# Fitting a nanobody around a tyrosine of a RimI-like enzyme

A tyrosine sits on a strand of the target, the ribosomal protein S18 acetylase RimI-like enzyme from Erwiniaceae, in a site that also includes a proline-bearing loop and a helix. The binder is a nanobody, numbered sequentially along its chain. Every structure and outcome here is computed, and none comes from measurement.

Target sequence: MTLILREARQSDVSLLSELGVSTYTHHFKQYWTHREELDEFLKQEYSLQVIESSLTDPSAGWYVVETSFPIGFVKVIWRCSIPGTPLQGTLLKKLYLSEGSTGKNYGQLIFDEVAEMAKERGSDFLWLEVLKENTRARRFYERQGMTFIRDNFYNTATQNVTVHVLGMNL

Starting nanobody: QVQLQESGGGLVQPGGSLRLSCAASGSLNDAGFLGWYRQPPGKQREWVATIDIQDNIDYADSVKGRFAISRDNAKNTVYLQMNDLKPEDTAVYYCNAKSFFGDSWGQGTQVTVSS

In silico complex, binder last:
Amino acid sequence: MTLILREARQSDVSLLSELGVSTYTHHFKQYWTHREELDEFLKQEYSLQVIESSLTDPSAGWYVVETSFPIGFVKVIWRCSIPGTPLQGTLLKKLYLSEGSTGKNYGQLIFDEVAEMAKERGSDFLWLEVLKENTRARRFYERQGMTFIRDNFYNTATQNVTVHVLGMNL
Amino acid sequence: QVQLQESGGGLVQPGGSLRLSCAASGSLNDAGFLGWYRQPPGKQREWVATIDIQDNIDYADSVKGRFAISRDNAKNTVYLQMNDLKPEDTAVYYCNAKSFFGDSWGQGTQVTVSS
């Protein structure tokens, strides 16, 4: 079964919105104390208008992950600085698979393809943020050769959020 | 997502000073990072200064000792004090706020350092 990353088009806006909401909710709702904050996050990240606008932004890349049908998606930001540092590279912003497609080694195949796309665009550095509580994802990225750079701290109205910044040379 | 608007740019002689302001449409308390970036003529946007949620401040080497970033959360405003300005500081300056929910940019304000 061939897995490919297909560049998203405006005709994919509804698909990306549905996949974004469903995959995030299945994987991450337990990290949110208040449902209304989760709902606002999902609206700001995956509303039709937000995705439609983001698809016109040349600094961002959206990809649909397909086998015989869509099973997930990827978002990257091609030239993105780690805040507060001179380090710049491709940010792997989103990598999500539908629940039925996890555990088939697709994550590694997708990661390798993202790294190759970043190299082809002249990037020499790949980085991402992973929630501190998501130790499974951190281990996965470390096995791909990523290393810890720093912690970043954010707030919501009710929660303090810590993410690990991981990076690797390409 | 907060809206950002820069002001305070202009024409200044070498050695002069300017203070940039960035007004936000809402609270900046949730921002993990507040920062200033600049785009010199014909070049890509480059990082200038950031202040994080813990009030740690970082500067690009080219501006360290001359520029100072600050914030006033009660006024939802970020500032960049620029002293000892040089011709190479000529750029469009952009304010940026990074939060868990998103990344916001202003439309920019022009700074021109010329005799």
């Amino acid at each position: 079964m061939t897995l490919i990353l297909r560049e998203a088009r405006q005709s994919d806006v509804s698909l990306l919105s549905e996949l974004g909401v469903s995959t995030y909710t299945h994987h991450f709702k337990q990290y949110w104390t208040h449902r209304e904050e989760l709902d606002e996050f999902l609206k700001q990240e995956y509303s039709l208008q937000v995705i439609e606008s983001s698809l016109t932004d040349p600094s961002a890349g959206w990809y649909v992950v397909e086998t015989s049908f869509p099973i997930g998606f990827v978002k990257v930001i091609w030239r993105c600085s780690i805040p507060g540092t001179p380090l710049q590279g491709t940010l792997l912003k989103k990598l999500y698979l539908s629940e039925g497609s996890t555990g088939k080694n697709y994550g590694q195949l997708i990661f390798d393809e993202v790294a190759e796309m970043a190299k082809e665009r002249g990037s020499d550095f790949l980085w991402l943020e992973v929630l501190k509580e998501n130790t499974r994802a951190r281990r996965f990225y470390e096995r791909q050769g990523m290393t810890f750079i720093r912690d970043n701290f954010y707030n919501t109205a009710t929660q303090n959020v810590t993410v690990h910044v991981l990076g690797m040379n390409l | 997502q907060v809206q950002l608007q820069e002001s305070g740019g202009g024409l200044v002689q070498p050695g002069g000073s300017l203070r940039l302001s960035c007004a936000a449409s809402g609270s900046l308390n949730d921002a993990g990072f507040l920062g200033w970036y600049r785009q010199p003529p014909g070049k890509q946007r480059e990082w200038v200064a950031t202040i994080d949620i813990q009030d740690n401040i970082d500067y690009a080497d080219s501006v360290k000792g001359r520029f100072a970033i600050s914030r006033d959360n009660a006024k939802n405003t970020v500032y960049l004090q620029m002293n000892d300005l040089k011709p190479e500081d000529t750029a469009v300056y952009y304010c940026n706020a990074k939060s868990f929910f998103g990344d916001s940019w202003g439309q920019g304000t022009q700074v021109t350092v010329s005799s």

That tyrosine, target Y154, initially meets binder F33 in CDR1, I53 in CDR2 and F100 in CDR3. Each variant is built on and compared with the current lead, and its swaps are kept only if it takes over.

## 1. G32D+D58L

Binder G32 in CDR1 grazes target F153 and Y154, and D58 in CDR2 grazes target G84. The swaps are predicted to impair binding severely. No reliable pose emerges, perhaps because position 32 lacks room for a side chain.

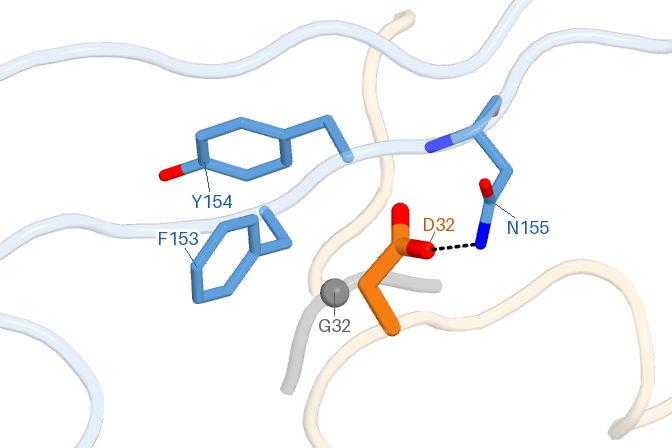
G32D near target F153, Y154 and N155, with the old side chain gray, the new orange and target residues blue. Here and below, any dashes link polar atoms that lie close in one sampled model; the description keeps to bonds found in a majority of the models.

## 2. N29F+Q54R

Binder N29 in CDR1 brushes target N155, while Q54 in CDR2 rests on target F153. Predicted affinity is higher, and this variant becomes the current lead. R54 stays on F153, and F29 finds no steady partner. Binder D30 and I53 stop packing against target N155, but the backbones of D30 and A31 now hydrogen-bond to it, and binder T50 bonds to the target G84 backbone. The benefit may therefore be indirect.

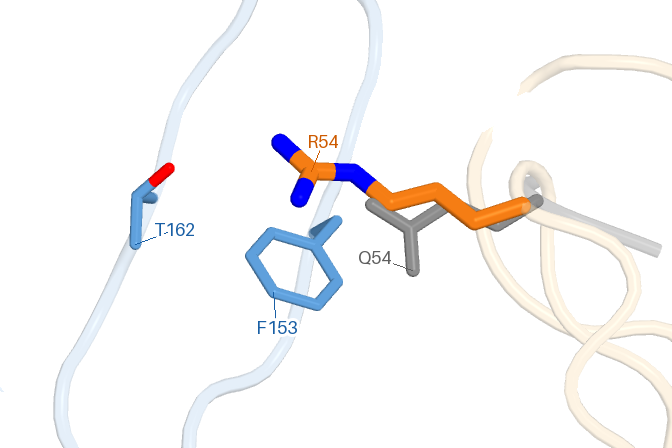
Q54R beside target F153 and T162.

## 3. F33D+F100L

Binder F33 contacts target P83, N152 and Y154; F100 contacts target W32, F41, Y154 and V161. The result is a predicted loss. D33 makes only glancing contacts, and L100 keeps just Y154 and V161. A carboxylate probably suits the proline and tyrosine rings poorly.

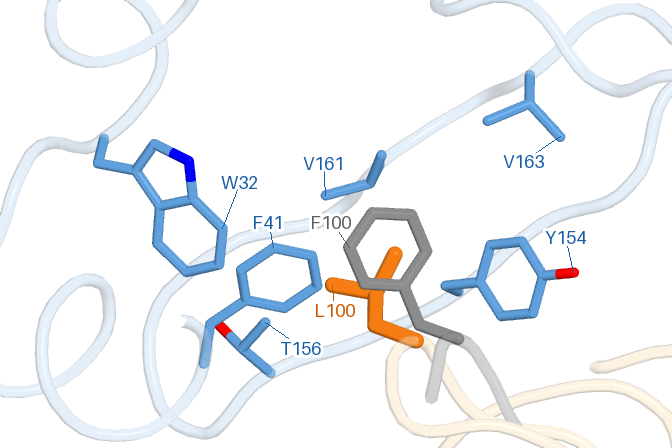
F100L among target W32, F41, Y154 and V161.

## 4. G32H+F101W

Binder G32 skims the target strand, and F101 in CDR3 leans on target F41. Predicted affinity is far lower. The complex has no dependable pose, and either larger side chain could cause crowding.

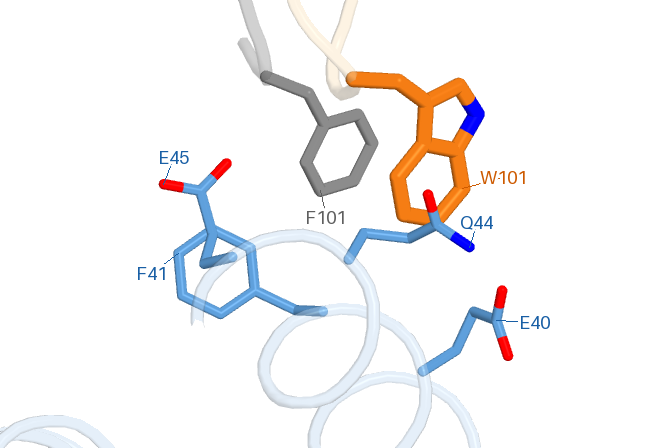
F101W near target F41, Q44 and E45.

## 5. F33D+S99L

Binder F33 covers target P83, N152 and Y154, the last of which S99 in CDR3 just reaches. This pair is predicted to be very harmful. No convincing pose remains, plausibly in part because a charge replaces nonpolar packing.

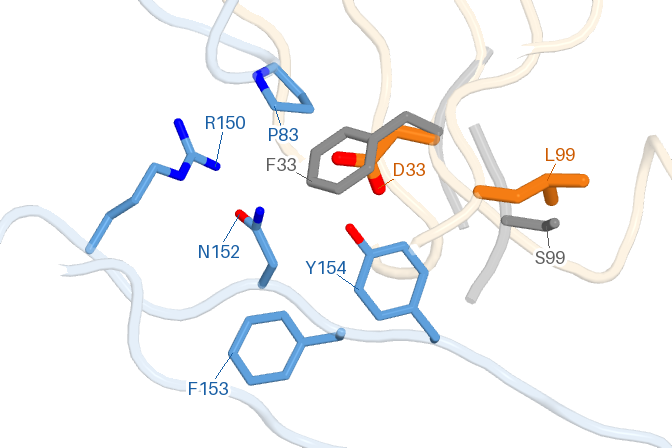
F33D+S99L laid onto the current lead's pose, near target P83 and Y154.

## 6. I53L+S99F

Binder I53 lies against target F153 and Y154, and S99 brushes Y154. The swaps are predicted to impair binding. L53 and F99 keep those same partners, so the contacts do not explain the loss.

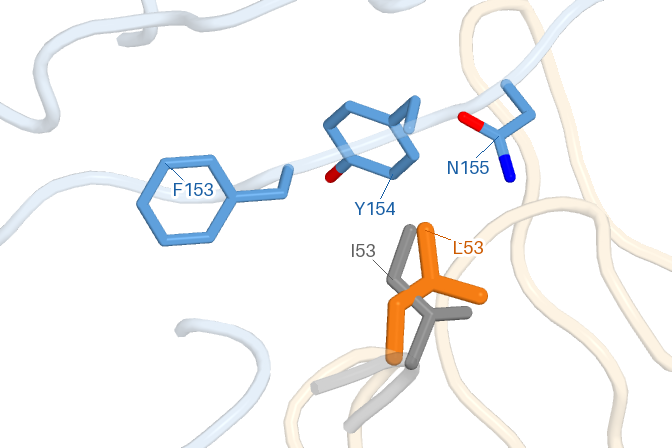
I53L beside target F153, Y154 and N155.

## 7. F33Y+I53G

Binder F33 meets target P83, N152 and Y154, while I53 meets target F153 and Y154. Predicted affinity is lower. Y33 adds hydrogen bonds to N152 and the F153 backbone, but G53 has no steady contact, and a salt bridge between binder D58 and target R150 disappears. These losses may outweigh the new bonds.

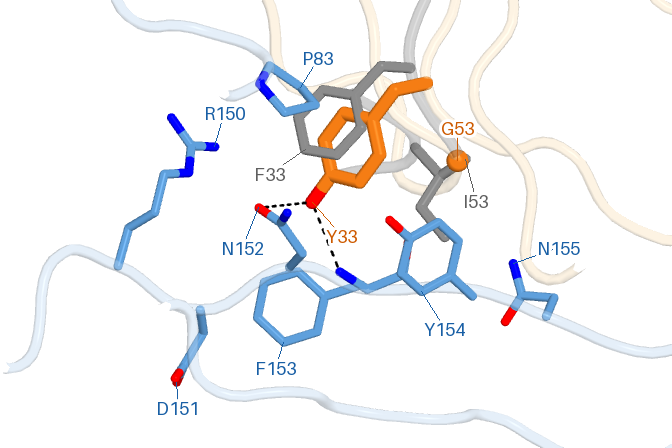
F33Y+I53G near target P83, N152, F153 and Y154.

## 8. F33N+F101P

Binder F33 bridges target P83 and the strand, and F101 touches target F41. A large predicted loss follows, with no trustworthy pose. Two aromatic rings are gone, and proline may also distort CDR3.

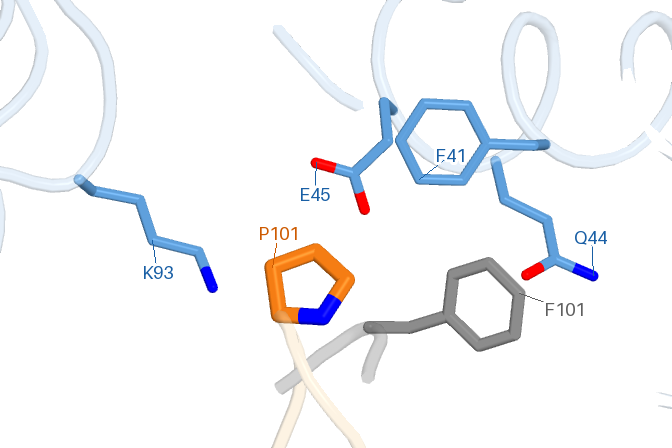
F101P laid onto the current lead's pose, near target F41, Q44 and K93.

## 9. A31Y+F33N

Binder A31 in CDR1 shares a backbone hydrogen bond with target N155; F33 contacts target P83, N152 and Y154. The pair is predicted to be harmful. Y31 lies against target N155 and T156 without that bond, and N33 retains only P83. Both changes could loosen the hold on the strand.

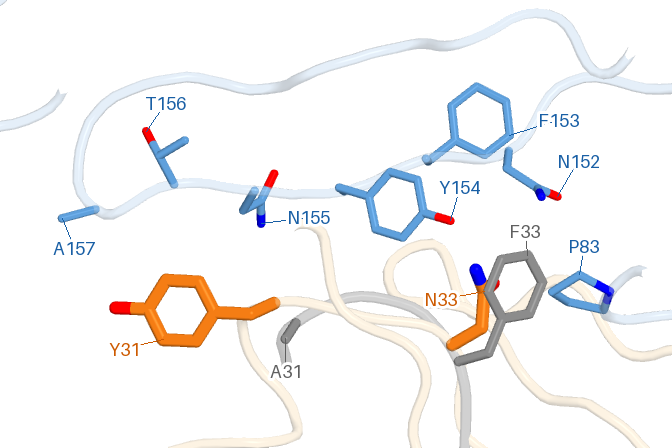
A31Y+F33N near target P83, N155 and T156.

## 10. F100W+F101L

Binder F100 sits among target W32, F41, Y154 and V161, and F101 also touches F41. Predicted affinity falls. Yet W100 adds target L131, T156 and V163, and L101 keeps F41. The contacts offer no clear reason, and more of them need not mean a better fit.

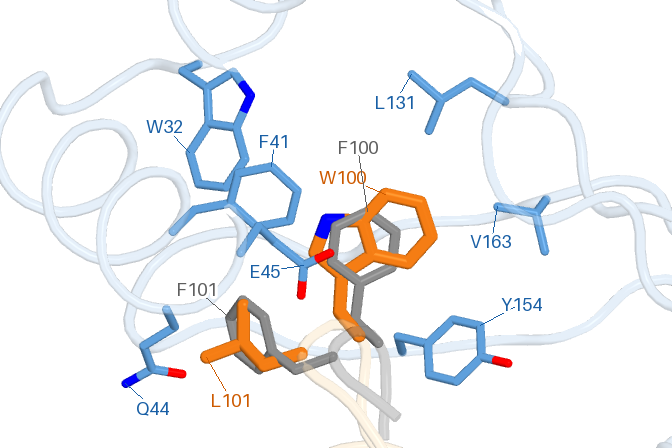
F100W+F101L among target W32, F41, L131 and Y154.

## 11. D30E+K98I

The backbone of binder D30 in CDR1 bonds to target N155, and K98 in CDR3 rests on target P83. The swaps are predicted to impair binding greatly. Both contacts survive, although binder T50 loses its bond to target G84. Removing lysine's charge and reach may matter, but neither swap is tested alone.

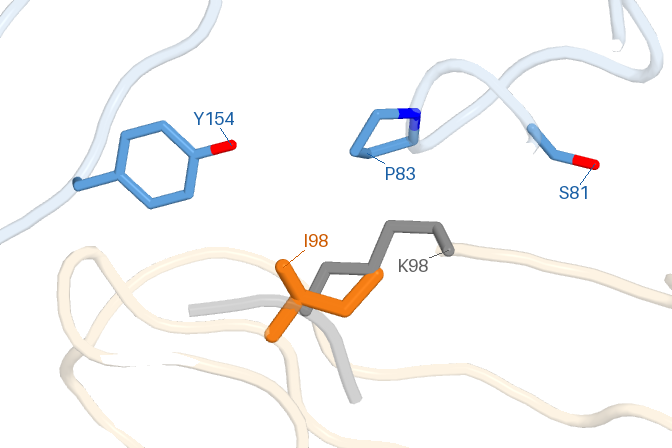
K98I near target S81, P83 and Y154.

## 12. G32K+R54L

Binder G32 lightly touches target F153 and Y154, and R54 lies on F153. The predicted loss is large, and the binder cannot be placed reliably. Crowding at position 32 is again a plausible cause.

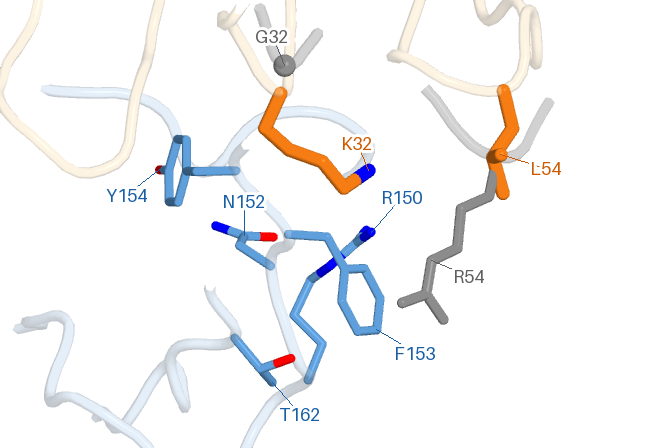
G32K+R54L near target F153, Y154 and T162.

## 13. G32L+K98M

Binder G32 borders the target strand, while K98 contacts target P83. Predicted affinity is much lower, with no settled pose. A nonpolar residue at 32 fares like the polar ones, suggesting a problem of size, though the lost lysine may contribute.

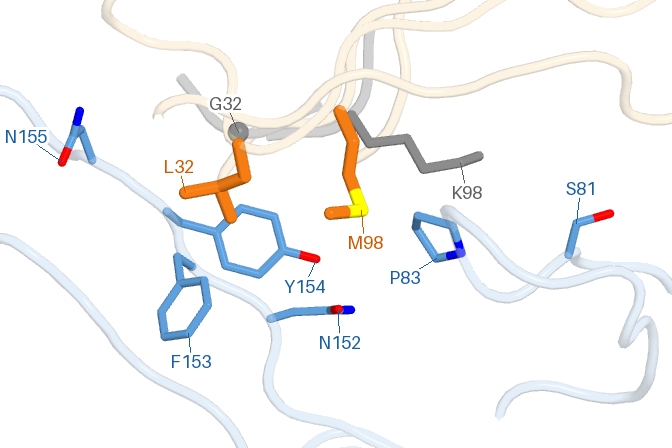
G32L+K98M laid onto the current lead's pose, near target P83, F153 and Y154.

## 14. D30I+F100G

Binder D30 bonds through its backbone to target N155, and F100 meets target W32, F41, Y154 and V161. The combination is predicted to be highly harmful and yields no credible pose. Glycine probably strips away packing and makes CDR3 more flexible, though D30I may share the blame.

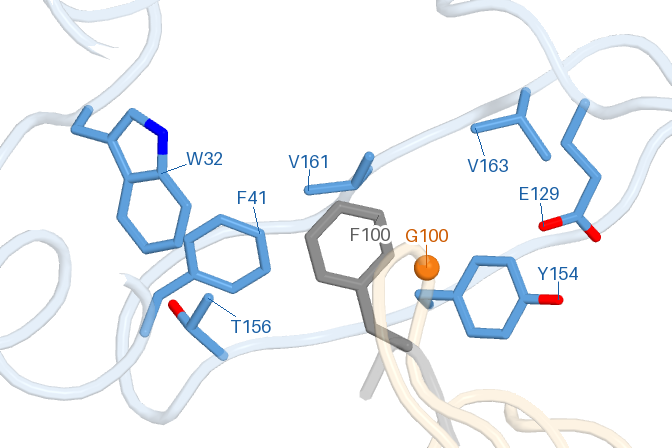
F100G among target W32, F41, Y154 and V161.

## 15. F33P+F100L

Binder F33 and F100 both touch target Y154, the former also reaching target P83 and N152, the latter target W32, F41 and V161. The swaps are predicted to improve binding, and both are carried forward. P33 keeps P83 and Y154, and L100 keeps Y154 and V161. Binder framework residue Y37 gains target S81, and F101 gains target Q44.

This design differs from variant 3 only at position 33, so the predictions prefer proline to aspartate there. Its compact, uncharged ring may preserve packing while stiffening CDR1.

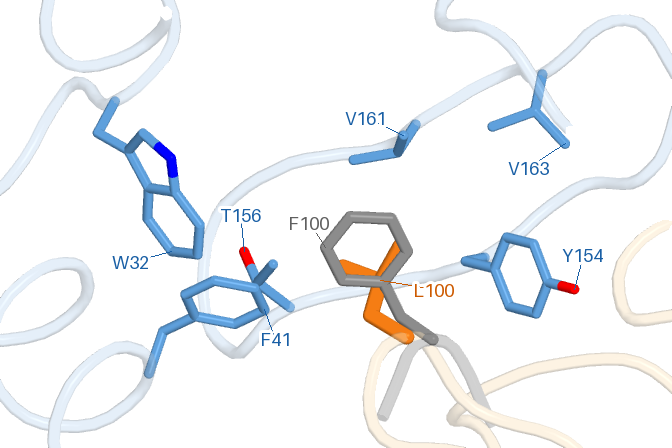
F100L beside target W32, F41, Y154 and V161.

## 16. A31I+D103Q

Binder A31 pairs backbone to backbone with target N155, and D103 in CDR3 grazes target C80. A predicted gain makes this the current lead. I31 keeps the bond, Q103 settles against C80, and binder F29 now reaches target W32, E37 and E40. This added packing may outweigh the loss of binder D30's bond to N155 and L100's contact with target V161.

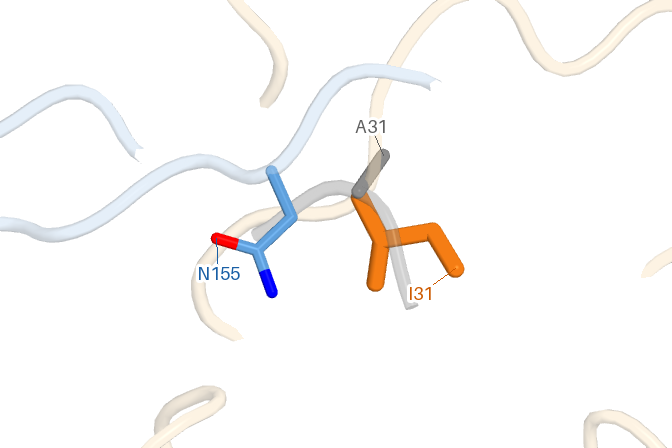
A31I beside target N155.

## 17. P33D+F101P

Binder P33 contacts target P83 and Y154, while F101 lies along target F41, Q44 and E45. Predicted affinity drops sharply, and no reliable pose is found. The swaps probably disrupt nonpolar packing in both places.

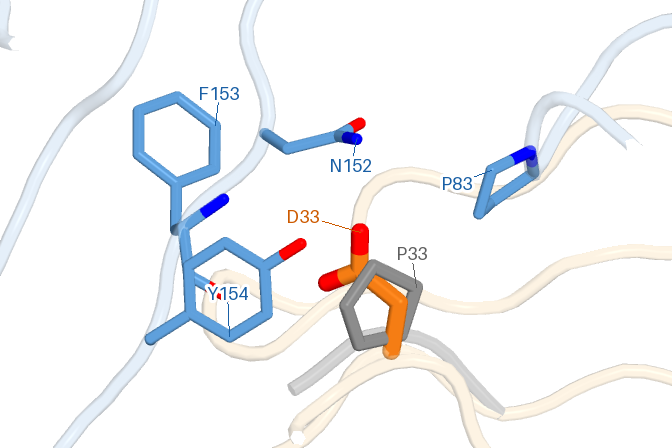
P33D laid onto the current lead's pose, near target P83 and Y154.

## 18. G32F+R54Q

Binder G32 skims target F153 and Y154, and R54 rests on F153. The pair is predicted to be very harmful, leaving the pose uncertain. Glutamine at 54 is accommodated in the starting complex, so bulk at 32 is the likelier cause.

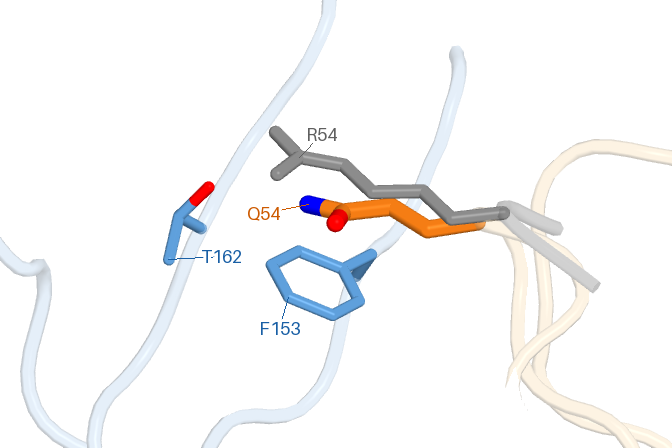
R54Q laid onto the current lead's pose, near target F153 and T162.

## What the target asks of a binder

The best design is variant 16, which carries N29F+A31I+F33P+Q54R+F100L+D103Q. Its predicted affinity is far higher than the starting nanobody's, and its interface is modelled with confidence.

Final nanobody: QVQLQESGGGLVQPGGSLRLSCAASGSLFDIGPLGWYRQPPGKQREWVATIDIRDNIDYADSVKGRFAISRDNAKNTVYLQMNDLKPEDTAVYYCNAKSLFGQSWGQGTQVTVSS

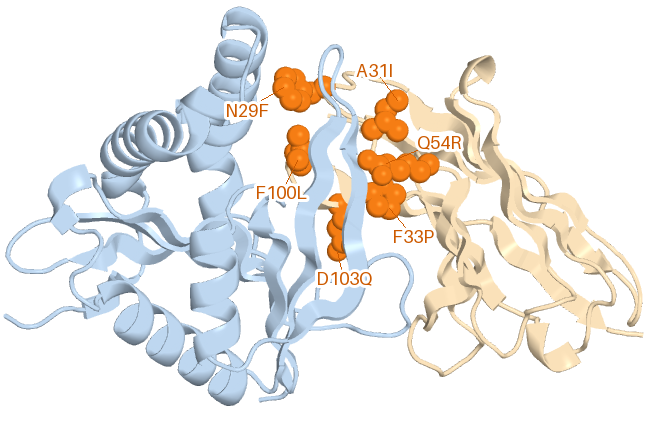
The final complex, with the target pale blue, the binder pale orange and side chains that differ from the start as orange spheres.

The predictions favor surrounding target Y154 with nonpolar side chains of modest size, here binder P33, I53 and L100. Binder K98 adds a hydrogen bond to that tyrosine and a salt bridge to target E129, which argues for a long, positive side chain. Along the same strand, binder R54 covers target F153, and the I31 backbone pairs with target N155.

Around this core, the models favor aromatic rings at binder 29 and 101, against target F41 and its helix. Binder Y37, W47, T50 and Q103 hold the target loop from C80 to P86, and acidic D58 pairs with target R150.

Above all, the predictions favor keeping glycine at binder 32, since every variant replacing it loses a reliable pose. They also argue against aspartate or asparagine at 33, glycine at 53 or 100, an uncharged residue at 98 and proline at 101. Because the swaps come in pairs, these single-position preferences remain inferences.